Scientist: A histidine on a loop, just ahead of a helix, marks this site on a helix-turn-helix domain protein from Mycolicibacterium. The binder is a helical miniprotein of 76 residues.

The target sequence is: MPDAARFDDLIHPSTRLTLVATLDAADWAEFGYLKDHLGLSDSALSKQLAVLEDAGYLHTERRLEGSRHKLRARLTDAGRDAYRGHIAALNAIVSGRLREPLS

The starting binder is: SPEERARARKARVTELLAQPPSEASYDEMRRLLREVKRESRDLAREVISELMAEAPTPVAFAQAASFAYEVLLSPN

Here is the predicted structure of the unmutated complex.
């Protein structure tokens, strides 16, 4: 049952949504790329990654590459499923549910 | 006309979605879409649906989809 619609409060805030969408499109993404892509400070990005990792939605890994330490992240299967379910729930709002009791 | 203004605002949101995201660009896109909603909720829904269908990247798609919640379901 892929992509069952389920709104996810953890993923919904714009910054976390953009982060998760970025990771869904990639295998791994480096911390520096994510930081620059999202326009966040180191501490703000670290907090976002920690929230998602604590939920089991992503995995982070620290690697020494050349003379630099690099942190990278990828979605877990659970994180990818949660993201896609969230998008399905948002799409249901657009497709017409707004015009029923709420409009 | 509301349709012409909605089209202009959609064009600006499309332009912003094609740029690297930032908090300022998110705020501006929400503001533009709330102005569309202020004139017509149906036009705002149509614009958001179009932004999702036309999104050039998965990130642009996800952000356009989030506007469904933030703009259409928000009381403001």
């Amino acid at each position: 049952m892929p992509d069952a619609a389920r709104f996810d409060d953890l993923i919904h805030p714009s910054t976390r949504l953009t982060l998760v969408a970025t990771l869904d499109a990639a295998d791994w993404a480096e911390f520096g790329y994510l930081k620059d892509h999202l326009g966040l400070s180191d501490s703000a990005l670290s907090k976002q990654l920690a929230v998602l990792e604590d939920a089991g939605y992503l995995h982070t890994e620290r690697r020494l590459e050349g003379s630099r330490h690099k942190l990278r992240a990828r979605l877990t299967d659970a994180g990818r499923d949660a993201y896609r379910g969230h998008i399905a729930a948002l799409n249901a709002i657009v497709s017409g549910r707004l015009r029923e009791p709420l409009s | 006309s509301p349709e012409e203004r909605a089209r202009a605002r959609k064009a600006r949101v499309t332009e912003l979605l094609a740029q690297p995201p930032s908090e300022a660009s998110y705020d501006e896109m929400r503001r533009l879409l709330r102005e569309v909603k202020r004139e017509s909720r149906d036009l705002a829904r149509e614009v958001i649906s179009e932004l999702m269908a036309e999104a050039p990247t998965p990130v642009a798609f996800a952000q356009a989809a989030s506007f469904a919640y933030e703009v259409l379901l928000s009381p403001n």

How do they fit together?

Colleague: The structures and binding effects here may be plausible, but all are computed rather than measured. That histidine is the target's H12, and the binder's Y69 and E70 rest against it. They belong to helix 4, which also meets target residues L17, T18, T22 and A25 on one helix and I87, L90 and I93 on another. Binder helix 2 forms hydrogen bonds to the target's S14, T15 and T18, while helix 3 reaches the target's V94.

Scientist: What does L72M do in the binder's helix 4?

Colleague: Predicted binding is reduced. Neither leucine nor the more flexible methionine keeps a lasting contact with the target. Elsewhere, binder R41 gains a salt bridge to target E100 and binder Q63 a hydrogen bond to target S14, so the contacts don't explain the loss. Leucine stays.

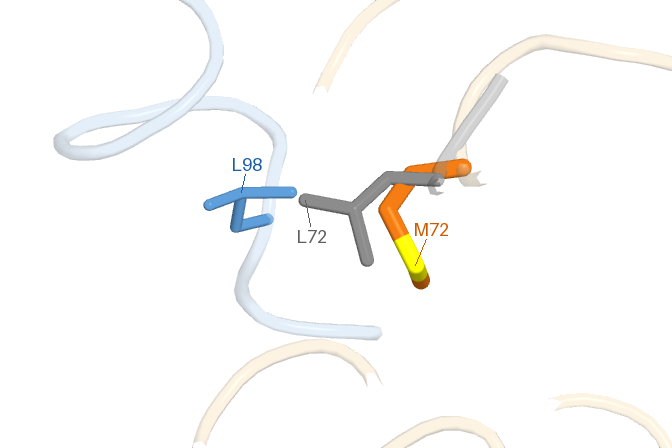
L72M near target L98, with the old side chain in gray, the new one in orange and the target's residues in blue. These views use one predicted model apiece and draw its polar contacts as dashes; the text goes by what most predictions agree on, which may be fewer bonds.

Scientist: And A65S, in the same helix?

Colleague: That design underperforms the start in silico. Alanine lies against target L90. Serine keeps that contact and adds a hydrogen bond to target N91, which binder F61 now touches too. A hydroxyl must shed water to enter an interface, and perhaps the new bond doesn't repay that cost. Alanine is kept.

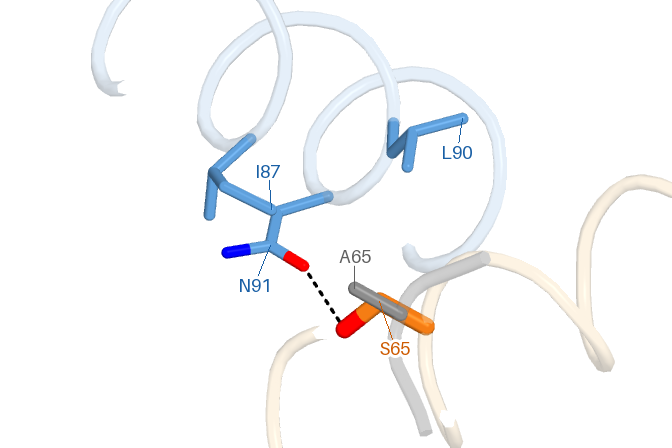
A65S beside target residues I87, L90 and N91.

Scientist: How does S49T fare in helix 3?

Colleague: It is predicted to be tolerated, with no clear gain. Serine only grazes target V94, and threonine does the same despite its extra methyl group. The starting binder remains the best design so far.

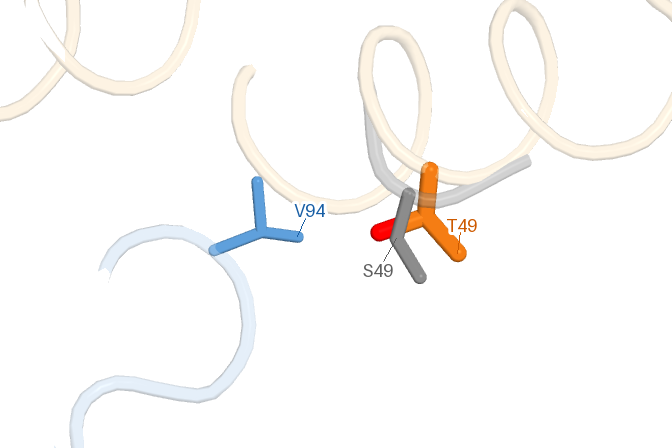
S49T shown with target V94.

Scientist: What about D42E, also in helix 3?

Colleague: Predicted binding is essentially unchanged. Glutamate carries the same negative charge on a longer side chain, but neither residue settles against the target. The replacement isn't carried forward.

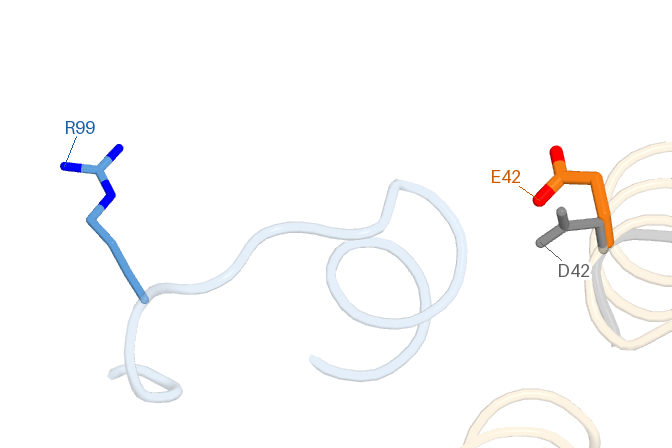
D42E and the target's R99.

Scientist: Suppose helix 4 takes an aromatic ring, with L73Y?

Colleague: The design performs about as well as the start in silico. Both leucine and tyrosine lean on target I93, so the larger ring seems to do the same job without adding anything useful. Leucine remains.

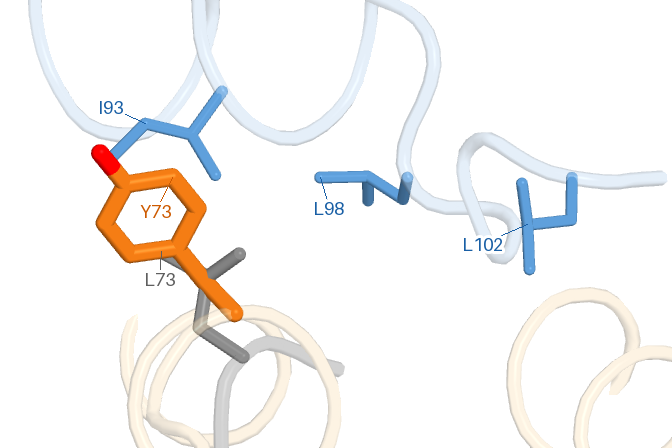
L73Y with target residues I93, L98 and L102.

Scientist: What happens when R45A shortens a side chain in helix 3?

Colleague: This replacement is predicted to be tolerated. Arginine lies along target V94 and donates a hydrogen bond to its backbone, whereas alanine hardly reaches it. Those interactions apparently contribute little net benefit in this design. With no gain from the change, arginine stays.

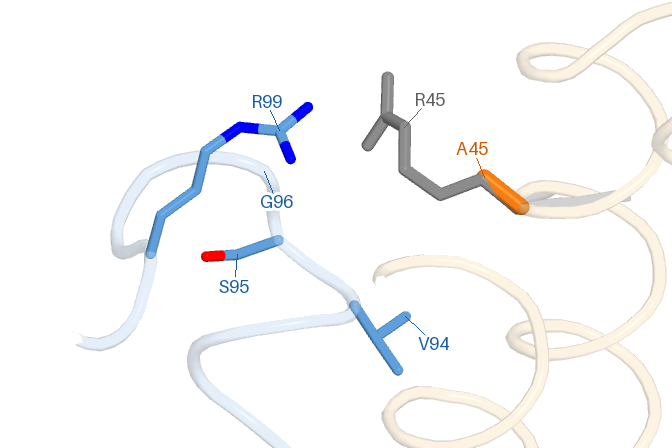
R45A with target residues V94, S95, G96 and R99.

Scientist: And A62G, within helix 4?

Colleague: That brings a large predicted gain. Alanine presses on target L17, while glycine only brushes L17, T18 and A21, and the binder shifts its position. Binder R45 now meets target S95, binder V59 meets target H37, and binder Q63 packs against target T18. In helix 2, E23, Y26 and R30 lose their hydrogen bonds to the target's T15, T18 and S14, respectively.

Glycine usually costs a helix some stability, but removing the methyl group may let these surfaces settle into a better fit. This becomes the best design so far.

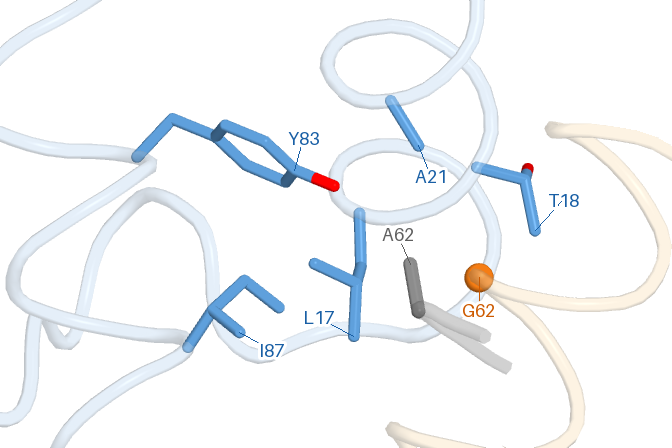
A62G among target residues L17, T18, A21, Y83 and I87.

Scientist: With G62 in place, what does Y69W do farther along that helix?

Colleague: It underperforms the best design so far in silico. Tyrosine and tryptophan both sit against target F7 and H12, so the contacts give no clear reason. The bulkier ring may be harder to accommodate beside that loop. The replacement is dropped.

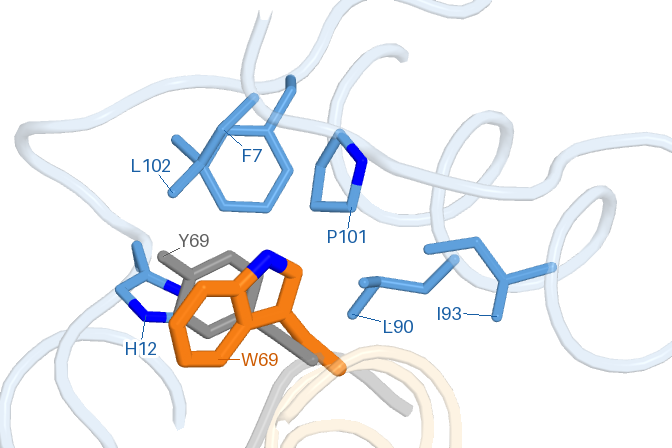
Y69W with target residues including F7, H12, L90 and I93.

Scientist: How about S66H, between those positions?

Colleague: Predicted binding is improved. Serine rests on target S14. Histidine preserves that contact and adds hydrogen bonds to the backbone of target H12 and S14. Its ring nitrogens extend farther than serine's hydroxyl, which probably brings those backbone groups within reach. The best design so far now carries G62 and H66.

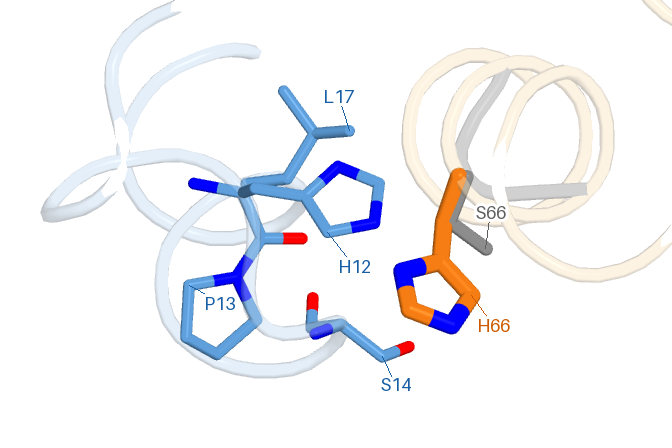
S66H beside target residues H12, P13, S14 and L17.

Scientist: Over in helix 2, what comes of Y26K?

Colleague: A large predicted loss. Tyrosine sits against target S14, while lysine makes only glancing contact with S14 and T15. A flexible, charged chain is probably a poor substitute for the ring's broad packing surface. Tyrosine is retained, and seems to matter even though its hydrogen bond disappears with the earlier shift.

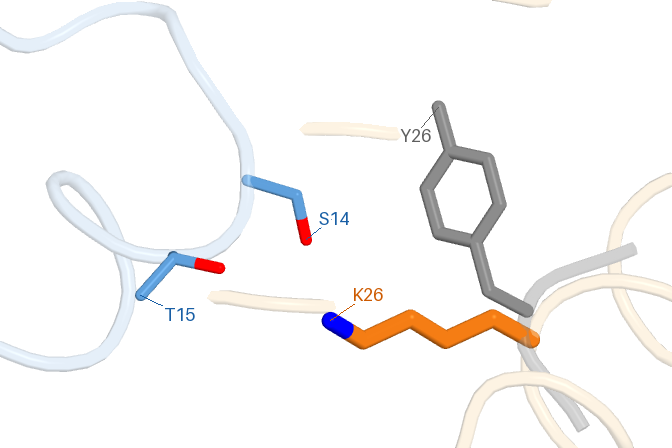
Y26K with the target's S14 and T15.

Scientist: What about V59L, near the beginning of helix 4?

Colleague: It is predicted to be severely damaging. Valine touches target H37, but with leucine the binder can't be placed reliably, so there are no new contacts to interpret. Both residues are hydrophobic, which suggests that leucine's greater length or different branching is the difficulty. Valine stays.

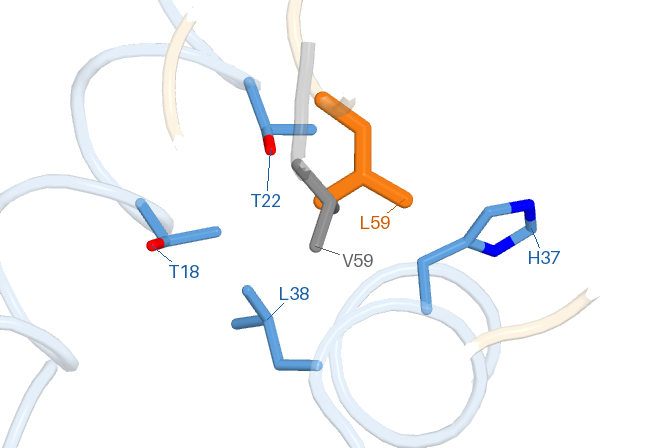
V59L with target residues T18, T22, H37 and L38.

Scientist: Returning to helix 3, how does R45T do?

Colleague: Predicted binding is sharply reduced, so arginine is kept. It contacts target V94, while the threonine design has no dependable bound arrangement. Since alanine is tolerated here in the starting binder, losing arginine may not be the whole explanation. Threonine branches close to the backbone, which can disfavor a helix, or the shifted binder may rely more on arginine.

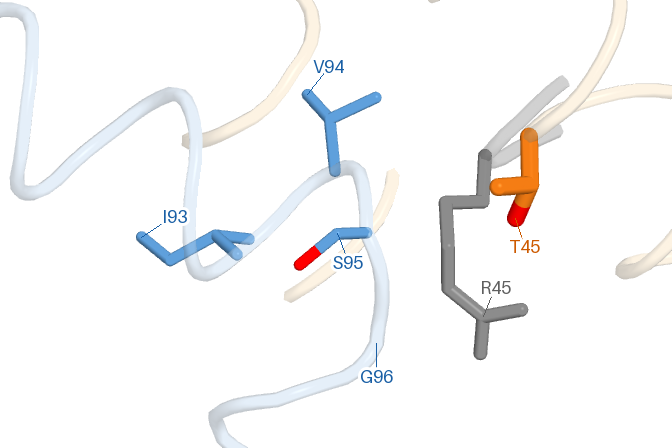
R45T with target residues I93, V94, S95 and G96.

Scientist: What does Y69P do to the design?

Colleague: It outperforms the best design so far in silico. Proline keeps tyrosine's contacts with target F7 and H12 and also meets L90. Binder P58 gains contact with target A21, and the backbone of binder H66 forms a hydrogen bond to target H12. Meanwhile, binder V59 loses its packing against target H37, as does binder Q63 against target T18.

Proline often bends or breaks a helix, but here its compact ring, perhaps with a local adjustment of helix 4, seems to suit the surface. P69 is carried forward with G62 and H66.

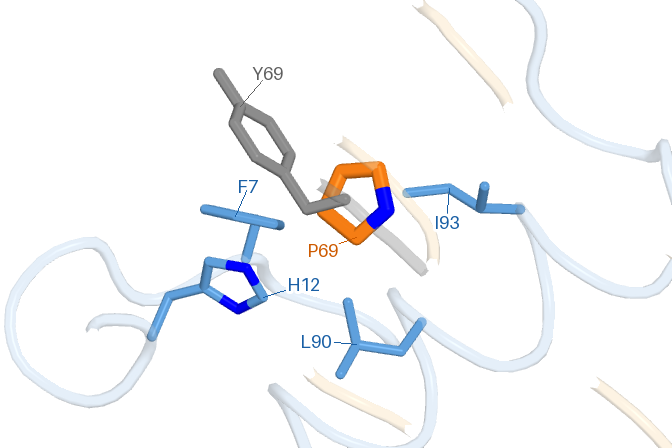
Y69P among target residues F7, H12, L90 and I93.

Scientist: And reversing a charge in helix 3, with R41D?

Colleague: The predicted effect is about neutral. Arginine sits near target R99, another positive charge, whereas aspartate has no persistent target contact. Binder V59 regains target H37, but binder R45 loses its hydrogen bond to the target's V94 backbone and its contact with S95. Any relief from repulsion may be offset by those losses. The replacement isn't adopted.

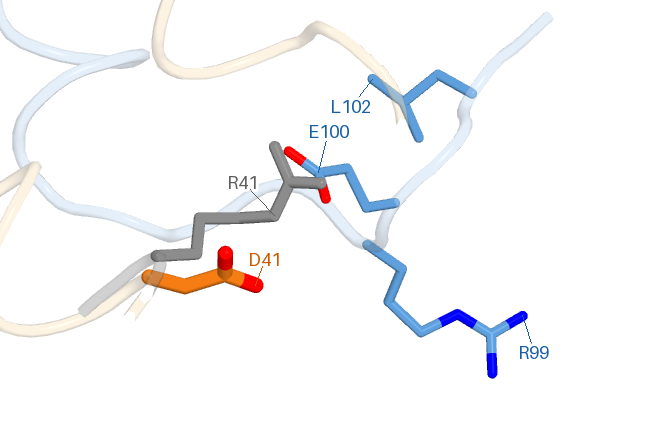
R41D with target residues R99, E100 and L102.

Scientist: How does V59T compare, given the similar shapes?

Colleague: It underperforms by a wide margin in silico. Like valine, threonine lies against target T18, and it adds a hydrogen bond to target T22. Because a hydroxyl takes the place of a methyl group, the likely cost is putting a polar group where a nonpolar one fits better. Valine remains.

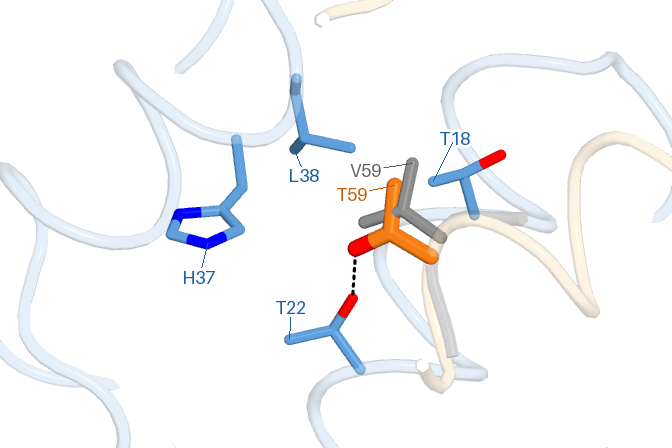
V59T beside target residues T18, T22, H37 and L38.

Scientist: What follows from P69N in helix 4?

Colleague: Predicted binding is greatly reduced. Proline nestles against target F7, H12 and L90, while the asparagine design yields no trustworthy placement. A polar amide may be a poor match for this largely nonpolar patch, which accommodates the rings of proline and tyrosine. Proline stays.

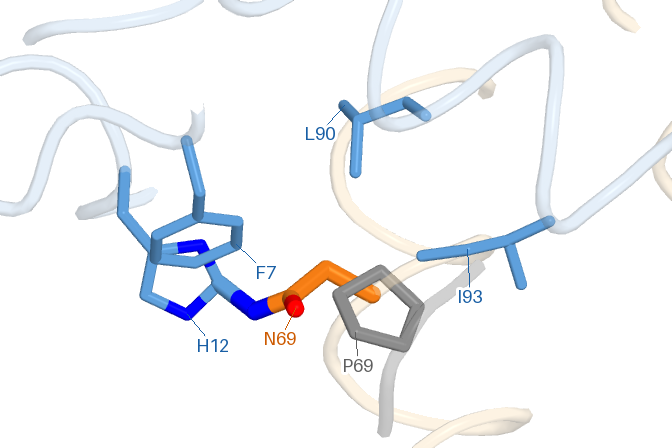
P69N with target residues F7, H12, L90 and I93.

Scientist: And G62N, in the same helix?

Colleague: The predicted loss is large. Glycine just skims target L17 and T18, and with asparagine the bound geometry is too uncertain to read. Together with glycine's advantage over alanine, this suggests there is little room for a side chain. Glycine is kept.

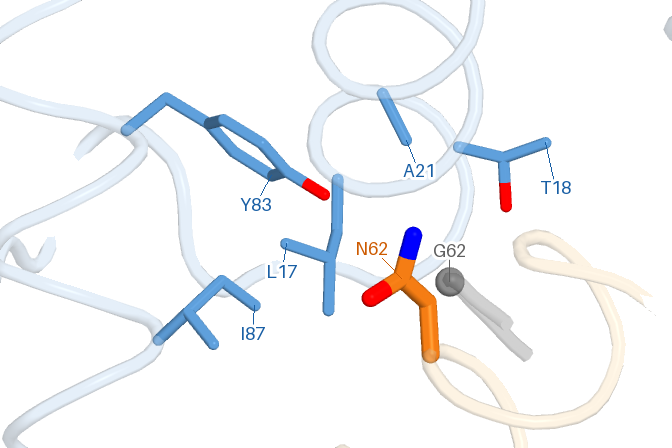
G62N among target residues L17, T18, A21, Y83 and I87.

Scientist: What about V59N?

Colleague: That replacement is predicted to be highly damaging and is set aside. Valine rests on target T18, but asparagine's contacts can't be assigned with confidence. It changes both shape and polarity, so the result fits the inference from leucine and threonine that this position prefers a compact, nonpolar side chain.

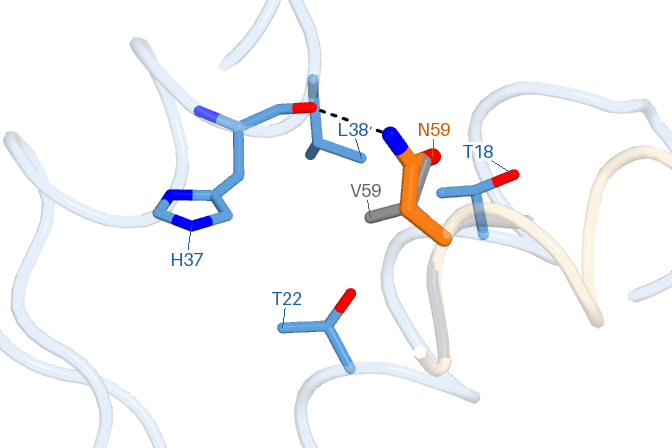
V59N with target residues T18, T22, H37 and L38.

Scientist: Which design is best overall?

Colleague: The one combining A62G, S66H and Y69P. It far outperforms the start in silico, and its interface is predicted with confidence.

Its sequence is: SPEERARARKARVTELLAQPPSEASYDEMRRLLREVKRESRDLAREVISELMAEAPTPVAFGQAAHFAPEVLLSPN

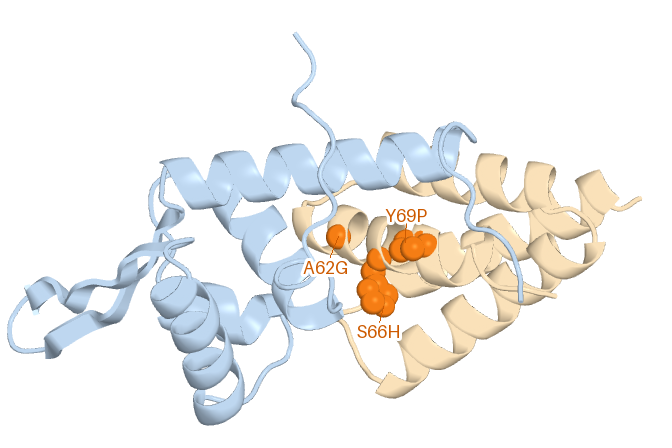
The whole final complex, with the target in pale blue, the binder in pale orange and the side chains that differ from the start as orange spheres.

Scientist: So what does this target want from a binder?

Colleague: The predictions favor a closely fitting helix 4. That means glycine at binder position 62, opposite target L17 and T18, histidine at 66 to hydrogen-bond with the backbone of target H12, and proline at 69 against target F7, H12 and L90. At 59, beside target T18, they favor valine's small, branched, hydrophobic side chain.

More nonpolar contacts run along that helix in the model, although the replacements don't establish their individual value. Binder P58 meets target A21, T22 and A25, binder F61 meets target I87, and binder L72 and L73 both reach target I93. Outside helix 4, the predictions favor keeping the aromatic Y26 against target S14, and R45 against target V94 through G96, with the caveat that alanine is tolerated at 45 in the starting binder.

The replacements at binder positions 41, 42, 49 and 73 make little predicted difference. The predictions disfavor a side chain at 62, a longer or polar one at 59, tryptophan or asparagine at 69, lysine at 26, threonine at 45 and methionine at 72. They also discourage trading a nonpolar residue for an extra hydrogen bond at 59 or 65, where the added hydroxyl finds a partner and predicted binding still falls.